Substitutions in a nanobody directed at a bacterial FeoA-like domain

The target was a bacterial ferrous iron transporter FeoA-like domain-containing protein.

Target sequence: MMALAFGRPGEEFEVAELRGGRGFIRRLSEMGIYPGVKLSIVSNQGFGPIILAINSTRIGIGRGMAMKIIVKPLKTKEEIP

Starting nanobody, numbered sequentially rather than by an antibody scheme: QVQLQESGGGSVQAGGSLRLSCVASGSISKIYLMDWYRQAPGKQRELVAGINDGRSTTYGDFVKGRFTISRDNAKNTVYLQMDSLKPEDTAVYYCAALILAESWLWLDYWGHGTQVTVSS

Here is the predicted structure of the unmutated complex.
């Protein structure tokens, strides 16, 4: 479990939790961002917006708000035997 | 509320040049990123070029120095100069922009596309 703000370009994640206020959560849900949704990082330069991809759609999220989106990395390799 | 309109497409012979333009209009506050994508029949849409508000640029590998992206922030316009065109460049070219909607949110907007046809 980690904040989205620390995701690296090319990494894929599943949304685990949204820790913002009700308006923040509602706005993200309207854009298809809610627990269980998969997304990837297009750009994270350490400044400016973090750019996500969900399906074919891009969204820019401010870094402070990206700290409130909790994700889990999707496995590149399935699991431990 | 935001509209992107491409122009400058058309037919040209191999080796020729075209200049695409895309104007963003409507309720526009701040454009972080403007890009060009293309899609040929039966293929996936692919990045051609992008330019952010700091003038940093990115190009698709297939461009190989033949195309140049630029933007005019005062006019909310992005340009794509396409030189040394090849038949493989035949596609619909789409403009896209990532535009600030709230203090923490940038939304992605797309134009309708403009056809570029390069004949041998």

All structures and effects on binding described here were computed predictions, not measurements.

(1) According to the structural model, A97T+L107R greatly decreased binding to the target. In the starting nanobody, CDR3 residue Ala97 grazed target Arg58, and Leu107 lay against Met31 in a target helix. The candidate could not be placed reliably, so its contacts were unknown. Crowding by the branched threonine or repulsion between the new arginine and target Arg27 could have contributed. The starting design remained the parent sequence, the best so far and the basis for further substitutions.

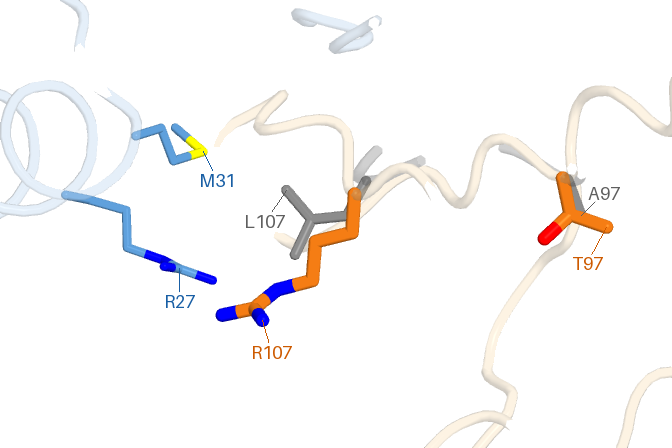
L107R and A97T overlaid on the parent pose near target Arg27 and Met31, with old side chains gray, new ones orange and target residues blue. Each close-up shows one of several predicted models, with close polar atoms joined by dashes; the text goes by what most predictions agree on, which may be fewer bonds.

(2) With N52I+D108E, the binder was predicted to bind more tightly. CDR2 position 52 only brushed target Gln45, whether as asparagine or isoleucine. In CDR3, Asp108 had rested against Arg58 on a target strand and formed a salt bridge with it. Glu108 kept both interactions and added a hydrogen bond to that residue's backbone. Its extra methylene plausibly supplied the reach, although the substitutions were not tested separately. Both entered the parent sequence.

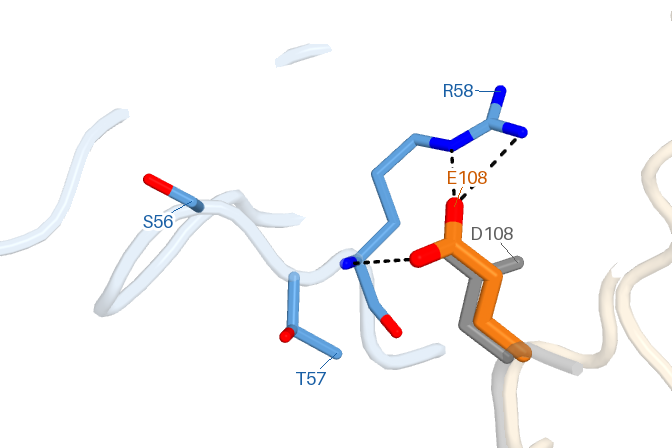
D108E beside target Ser56, Thr57 and Arg58.

(3) When G54S+E102D+W106Y was applied, predicted binding went up. CDR2 position 54 made no persistent target contact before or after. In CDR3, the shorter Asp102 kept the salt bridge to target Arg27 but lost the packing that glutamate had provided. Tyr106, like tryptophan, lay over target Pro49 and Gly60 and formed a backbone-to-backbone hydrogen bond with Gly60. Glycine leaves a flat surface that suits an aromatic ring, but no new contact explained the gain. All three substitutions were carried forward.

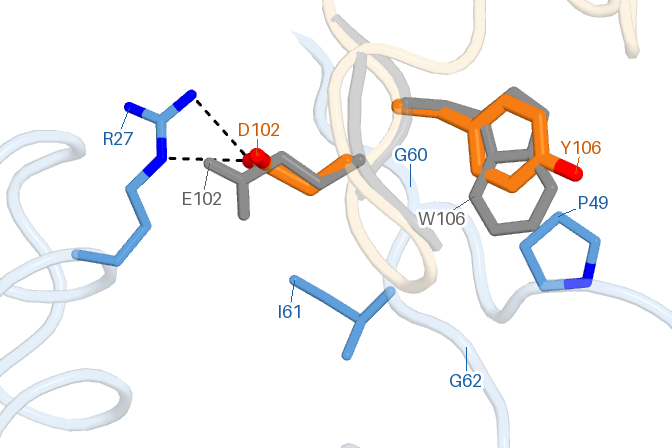
W106Y and E102D with target Arg27, Pro49, Gly60, Ile61 and Gly62.

(4) In the model, D102E+Y106W+E108D sharply decreased binding. These reversions restored the original CDR3. Binder Glu102 regained its packing against target Arg27, and Trp106 made the same contacts as tyrosine, while Asp108 kept its salt bridge but lost the hydrogen bond to the backbone of target Arg58. That bond was a possible cause, though not an isolated one. Because Ile52 and Ser54 were still present in the binder, the result suggested that the earlier gains depended on CDR3. The parent sequence was retained.

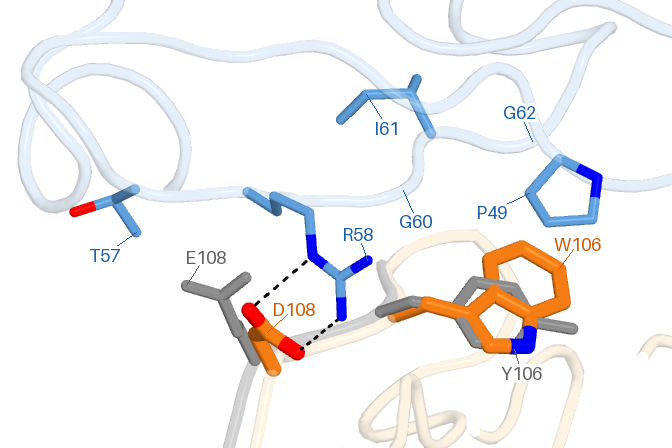
Y106W and E108D with target Pro49, Thr57, Arg58 and Gly60 to Gly62.

(5) With T57A+L107K, the binder appeared in the model to bind about as tightly as before. Its CDR2 position 57 had no lasting target contact as either residue. Binder Leu107 only skimmed target Arg27 and Met31 in this parent, whereas Lys107 packed against Met31, presumably through the hydrocarbon part of its side chain. A positive charge at 107 was therefore tolerable here, making charge alone an unlikely explanation for candidate 1. Neither substitution was adopted.

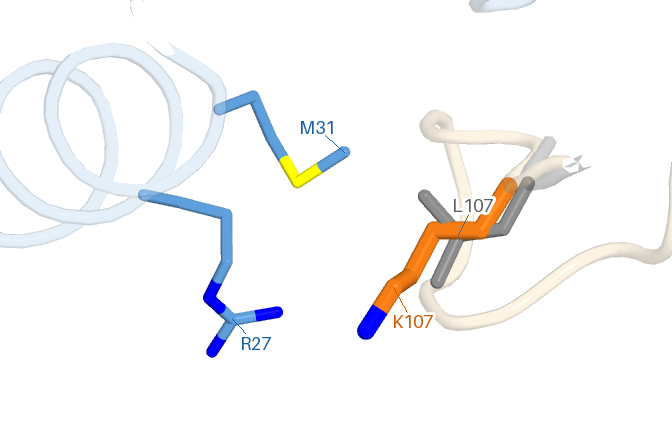
L107K near target Arg27 and Met31.

(6) When I52L+W104L was introduced, predicted binding fell steeply. Binder position 52 remained in marginal contact with target Gln45. CDR3 residue Trp104 had nestled among target Phe24, Arg27, Leu28, Ile61 and Met65, a largely hydrophobic pocket between helices and a strand. Leu104 lost all of this packing, touching only target Gly62, with which the backbone hydrogen bond persisted. The neighboring binder Leu105 also lost its packing against Arg27. Leucine was probably too small to fill the pocket, and the parent sequence was kept.

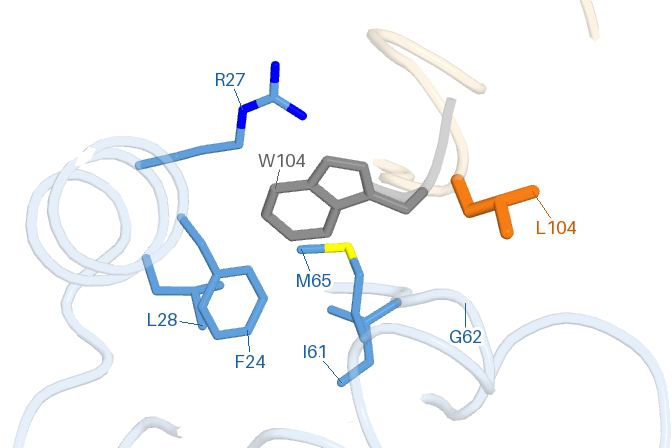
W104L among target Phe24, Arg27, Leu28, Ile61, Gly62 and Met65.

(7) The structural model indicated that I52N+W104F+E108D greatly decreased binding. Binder Asn52 grazed target Gln45 as isoleucine had. Phe104 preserved most of the pocket contacts and the bond to target Gly62, but its smaller ring no longer reached Ile61. Asp108 again lacked the hydrogen bond to the target Arg58 backbone, and binder framework residue Tyr37 stopped packing against that arginine. With both sites disturbed, the loss could not be assigned to either. The candidate was discarded.

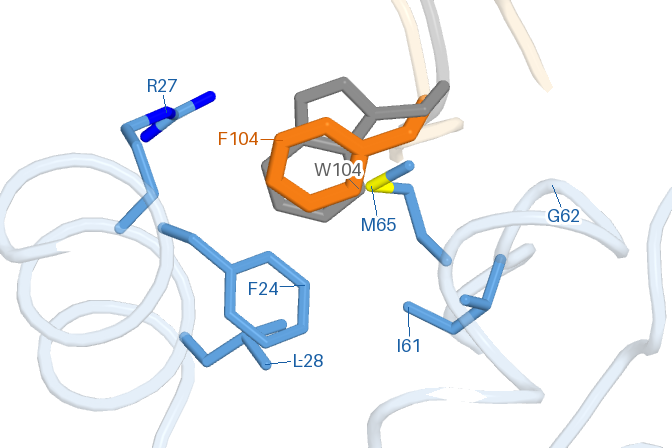
W104F among target Phe24, Arg27, Leu28, Ile61, Gly62 and Met65.

(8) With L33F+Y106H+L107Y, the binder was expected to bind far less tightly. In the parent, CDR1 residue Leu33 lightly touched target Arg58, Tyr106 covered Pro49 and Gly60, and Leu107 lay at the edge of Arg27 and Met31. No dependable pose emerged for the candidate. The smaller, more polar histidine may have covered its surface poorly, or the new rings at 33 and 107 may have crowded their neighbors. The parent sequence was unchanged.

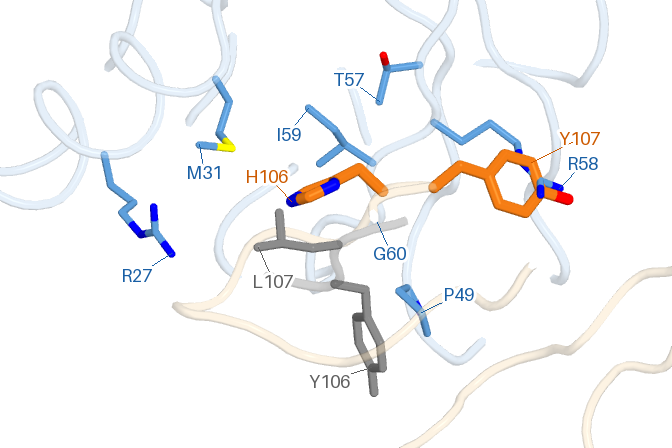
Y106H and L107Y overlaid on the parent pose with target Arg27, Met31, Pro49 and Thr57 to Gly60.

(9) When S29F+R55G was applied, computed binding rose. Neither CDR1 position 29 nor CDR2 position 55 contacted the target consistently, before or after, so the contacts did not explain the result. Phenylalanine might have stabilized its own loop, and removing an arginine might have eased long-range repulsion from the target's arginines, but both ideas were conjecture. The two substitutions joined the parent sequence.

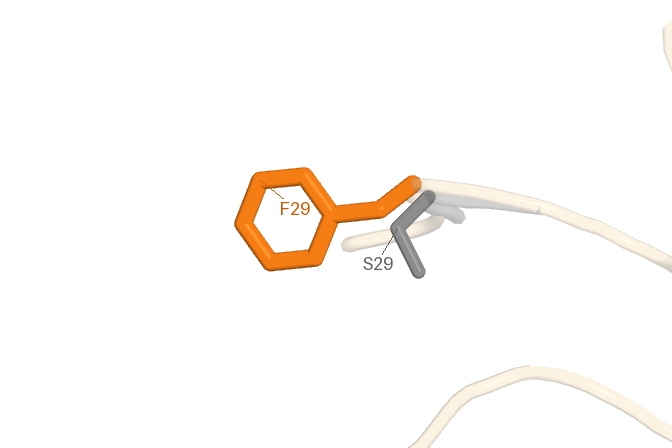
S29F, with no target residue close enough to be drawn.

(10) According to the model, L98S+L105V markedly decreased binding. In the parent CDR3, Leu98 packed against target Ile51 and Arg58, and Leu105 against Arg27. The candidate's position on the target was uncertain. Serine would remove most of the nonpolar surface at 98, and the shorter valine might not reach the arginine from 105, so either could have loosened the loop's hold. Neither was retained.

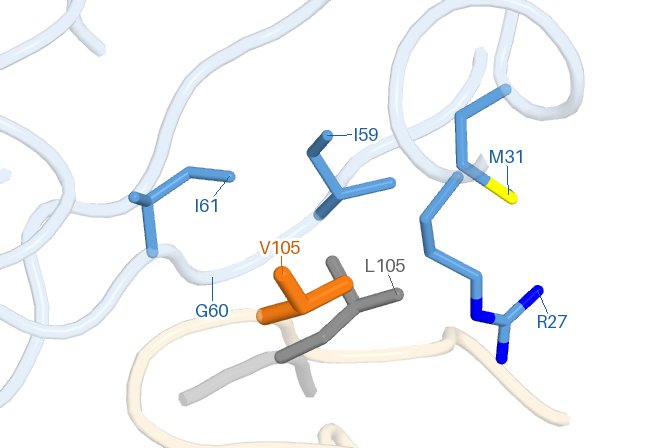
L105V overlaid on the parent pose with target Arg27, Met31, Ile59, Gly60 and Ile61.

(11) With L98F+L105P, predicted binding was much weaker. The same two binder leucines were replaced, and again no reliable complex was obtained. Phenylalanine may have been too bulky beside target Ile51 and Arg58. Proline restricts the backbone and could have distorted the segment between binder residues 104 and 106, both of which formed backbone hydrogen bonds with the target strand. The parent sequence stood.

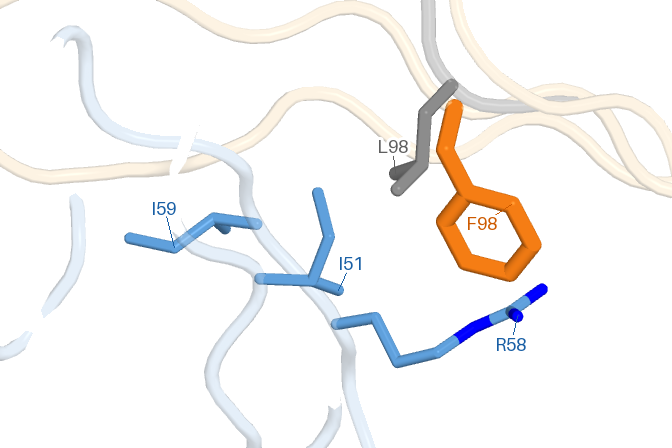
L98F overlaid on the parent pose with target Ile51, Arg58 and Ile59.

(12) When I52V+L107F was introduced, predicted binding went down. Binder Val52 lost the faint contact that isoleucine had made with target Gln45, while Phe107 packed against target Met31, as leucine did in this parent. These small differences did not clearly account for the decline, although a rigid ring may have fitted less well than a flexible chain at 107. The candidate was not carried forward.

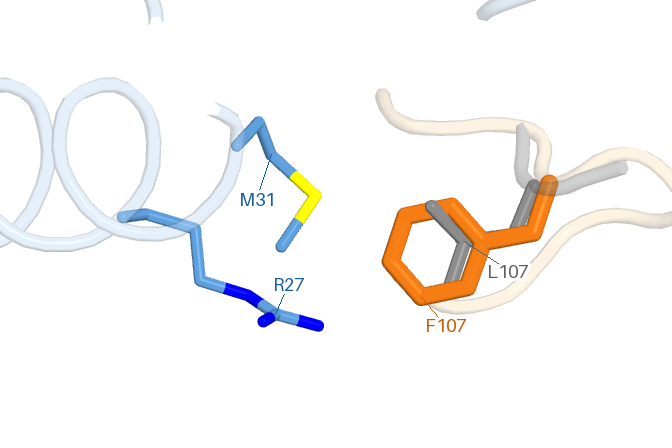
L107F near target Arg27 and Met31.

(13) In the structural model, Y32V+W104N+L107W greatly decreased binding. CDR1 residue Tyr32 had rested on target Pro49 and Ile51, Trp104 had filled the hydrophobic pocket, and Leu107 had contacted Met31. The candidate yielded no trustworthy pose. A small, polar asparagine seemed poorly suited to the pocket, consistent with candidates 6 and 7, but the loss of a ring at 32 and the added bulk at 107 could also have mattered. The parent sequence was kept.

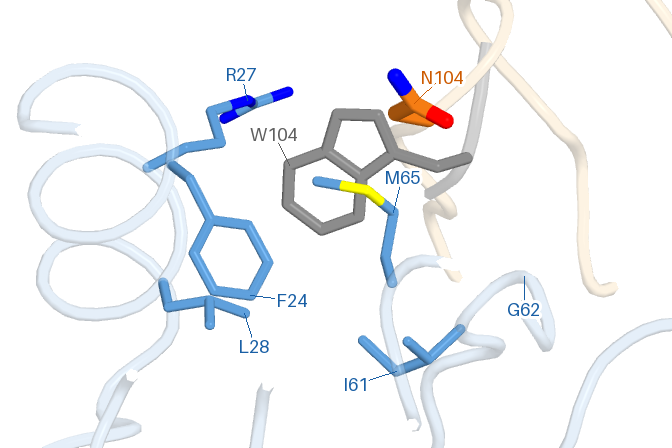
W104N overlaid on the parent pose among target Phe24, Arg27, Leu28, Ile61, Gly62 and Met65.

(14) With L33F+Y106S+E108D, the binder was predicted to bind far less tightly, and its placement was unresolved. Serine removed the ring that had covered target Pro49 and Gly60, while the substitutions at binder positions 33 and 108 both altered the surroundings of target Arg58. L33F and E108D had each appeared in other poorly performing candidates, always with further substitutions, so no single cause could be identified. None was adopted.

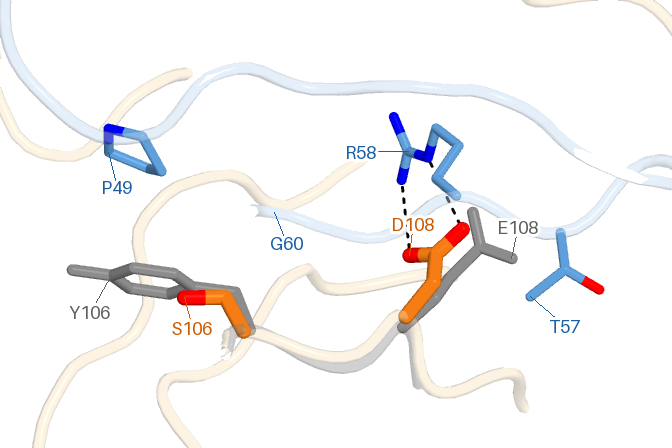
Y106S and E108D with target Pro49, Thr57, Arg58 and Gly60.

(15) When D102I+L105M was applied, predicted binding stayed essentially flat. Binder Ile102 exchanged the salt bridge to target Arg27 for packing against the same residue. The longer, flexible Met105 kept leucine's contact with Arg27 and also reached target Met31, Ile59 and Ile61. The wider packing may have offset the lost charge pair, or neither may have mattered much. The parent sequence was retained.

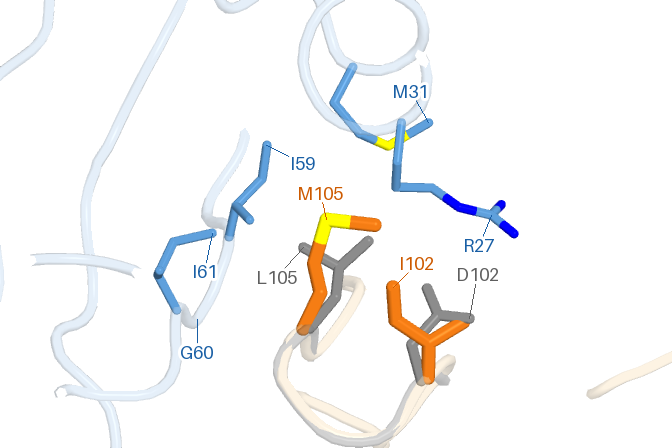
L105M and D102I with target Arg27, Met31, Ile59, Gly60 and Ile61.

(16) According to the model, L105E+L107R severely decreased binding. The binder's two leucines had packed against target Arg27 and Met31, respectively, and no credible pose remained after their replacement. Although glutamate could in principle pair with Arg27, candidate 15 had placed position 105 beside nonpolar target residues, where burying a charge would probably be costly. As in candidate 1, the effect of the arginine at 107 was not isolated. The parent sequence was kept.

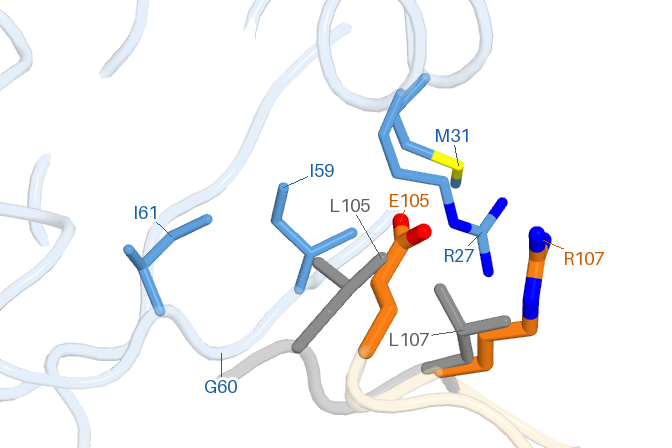
L105E and L107R overlaid on the parent pose with target Arg27, Met31, Ile59, Gly60 and Ile61.

The best design was candidate 9, which carried S29F+N52I+G54S+R55G+E102D+W106Y+D108E. Its interface was modelled with confidence, and it was predicted to bind far better than the starting nanobody.

Final sequence: QVQLQESGGGSVQAGGSLRLSCVASGSIFKIYLMDWYRQAPGKQRELVAGIIDSGSTTYGDFVKGRFTISRDNAKNTVYLQMDSLKPEDTAVYYCAALILADSWLYLEYWGHGTQVTVSS

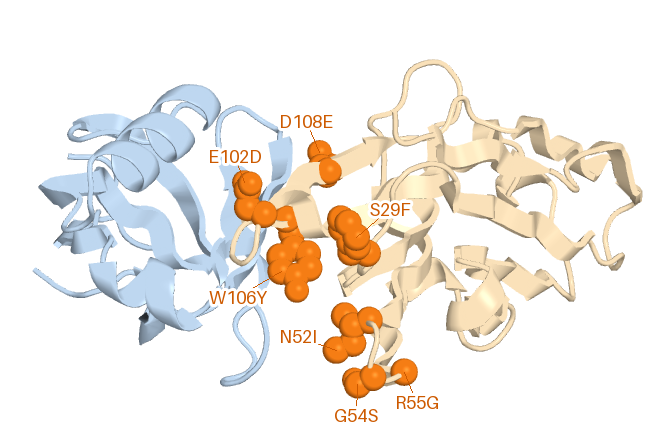
The final complex, with the target pale blue, the binder pale orange and side chains that differ from the start as orange spheres.

Overall, the predictions favored a CDR3 that formed backbone hydrogen bonds with target Gly60 and Gly62, with tryptophan at binder position 104 filling the adjacent pocket and tyrosine at 106 covering Pro49 and Gly60. At target Arg58, they favored the longer acid, glutamate, at binder position 108, accompanied by a salt bridge from Asp35 and a hydrogen bond from Tyr37. Binder Tyr32 and Leu98 supplied packing against target Ile51. Along the target's Arg27 and Met31, the best design used aspartate at 102 and leucines at 105 and 107, although Ile102 paired with Met105 was tolerated, as was Lys107.

The predictions argued against smaller residues at binder position 104, histidine or serine at 106, aspartate at 108, replacement of Leu98, phenylalanine at 33, valine, proline or glutamate at 105, and arginine or aromatic residues at 107. Because every candidate combined several substitutions, these preferences remained inferences.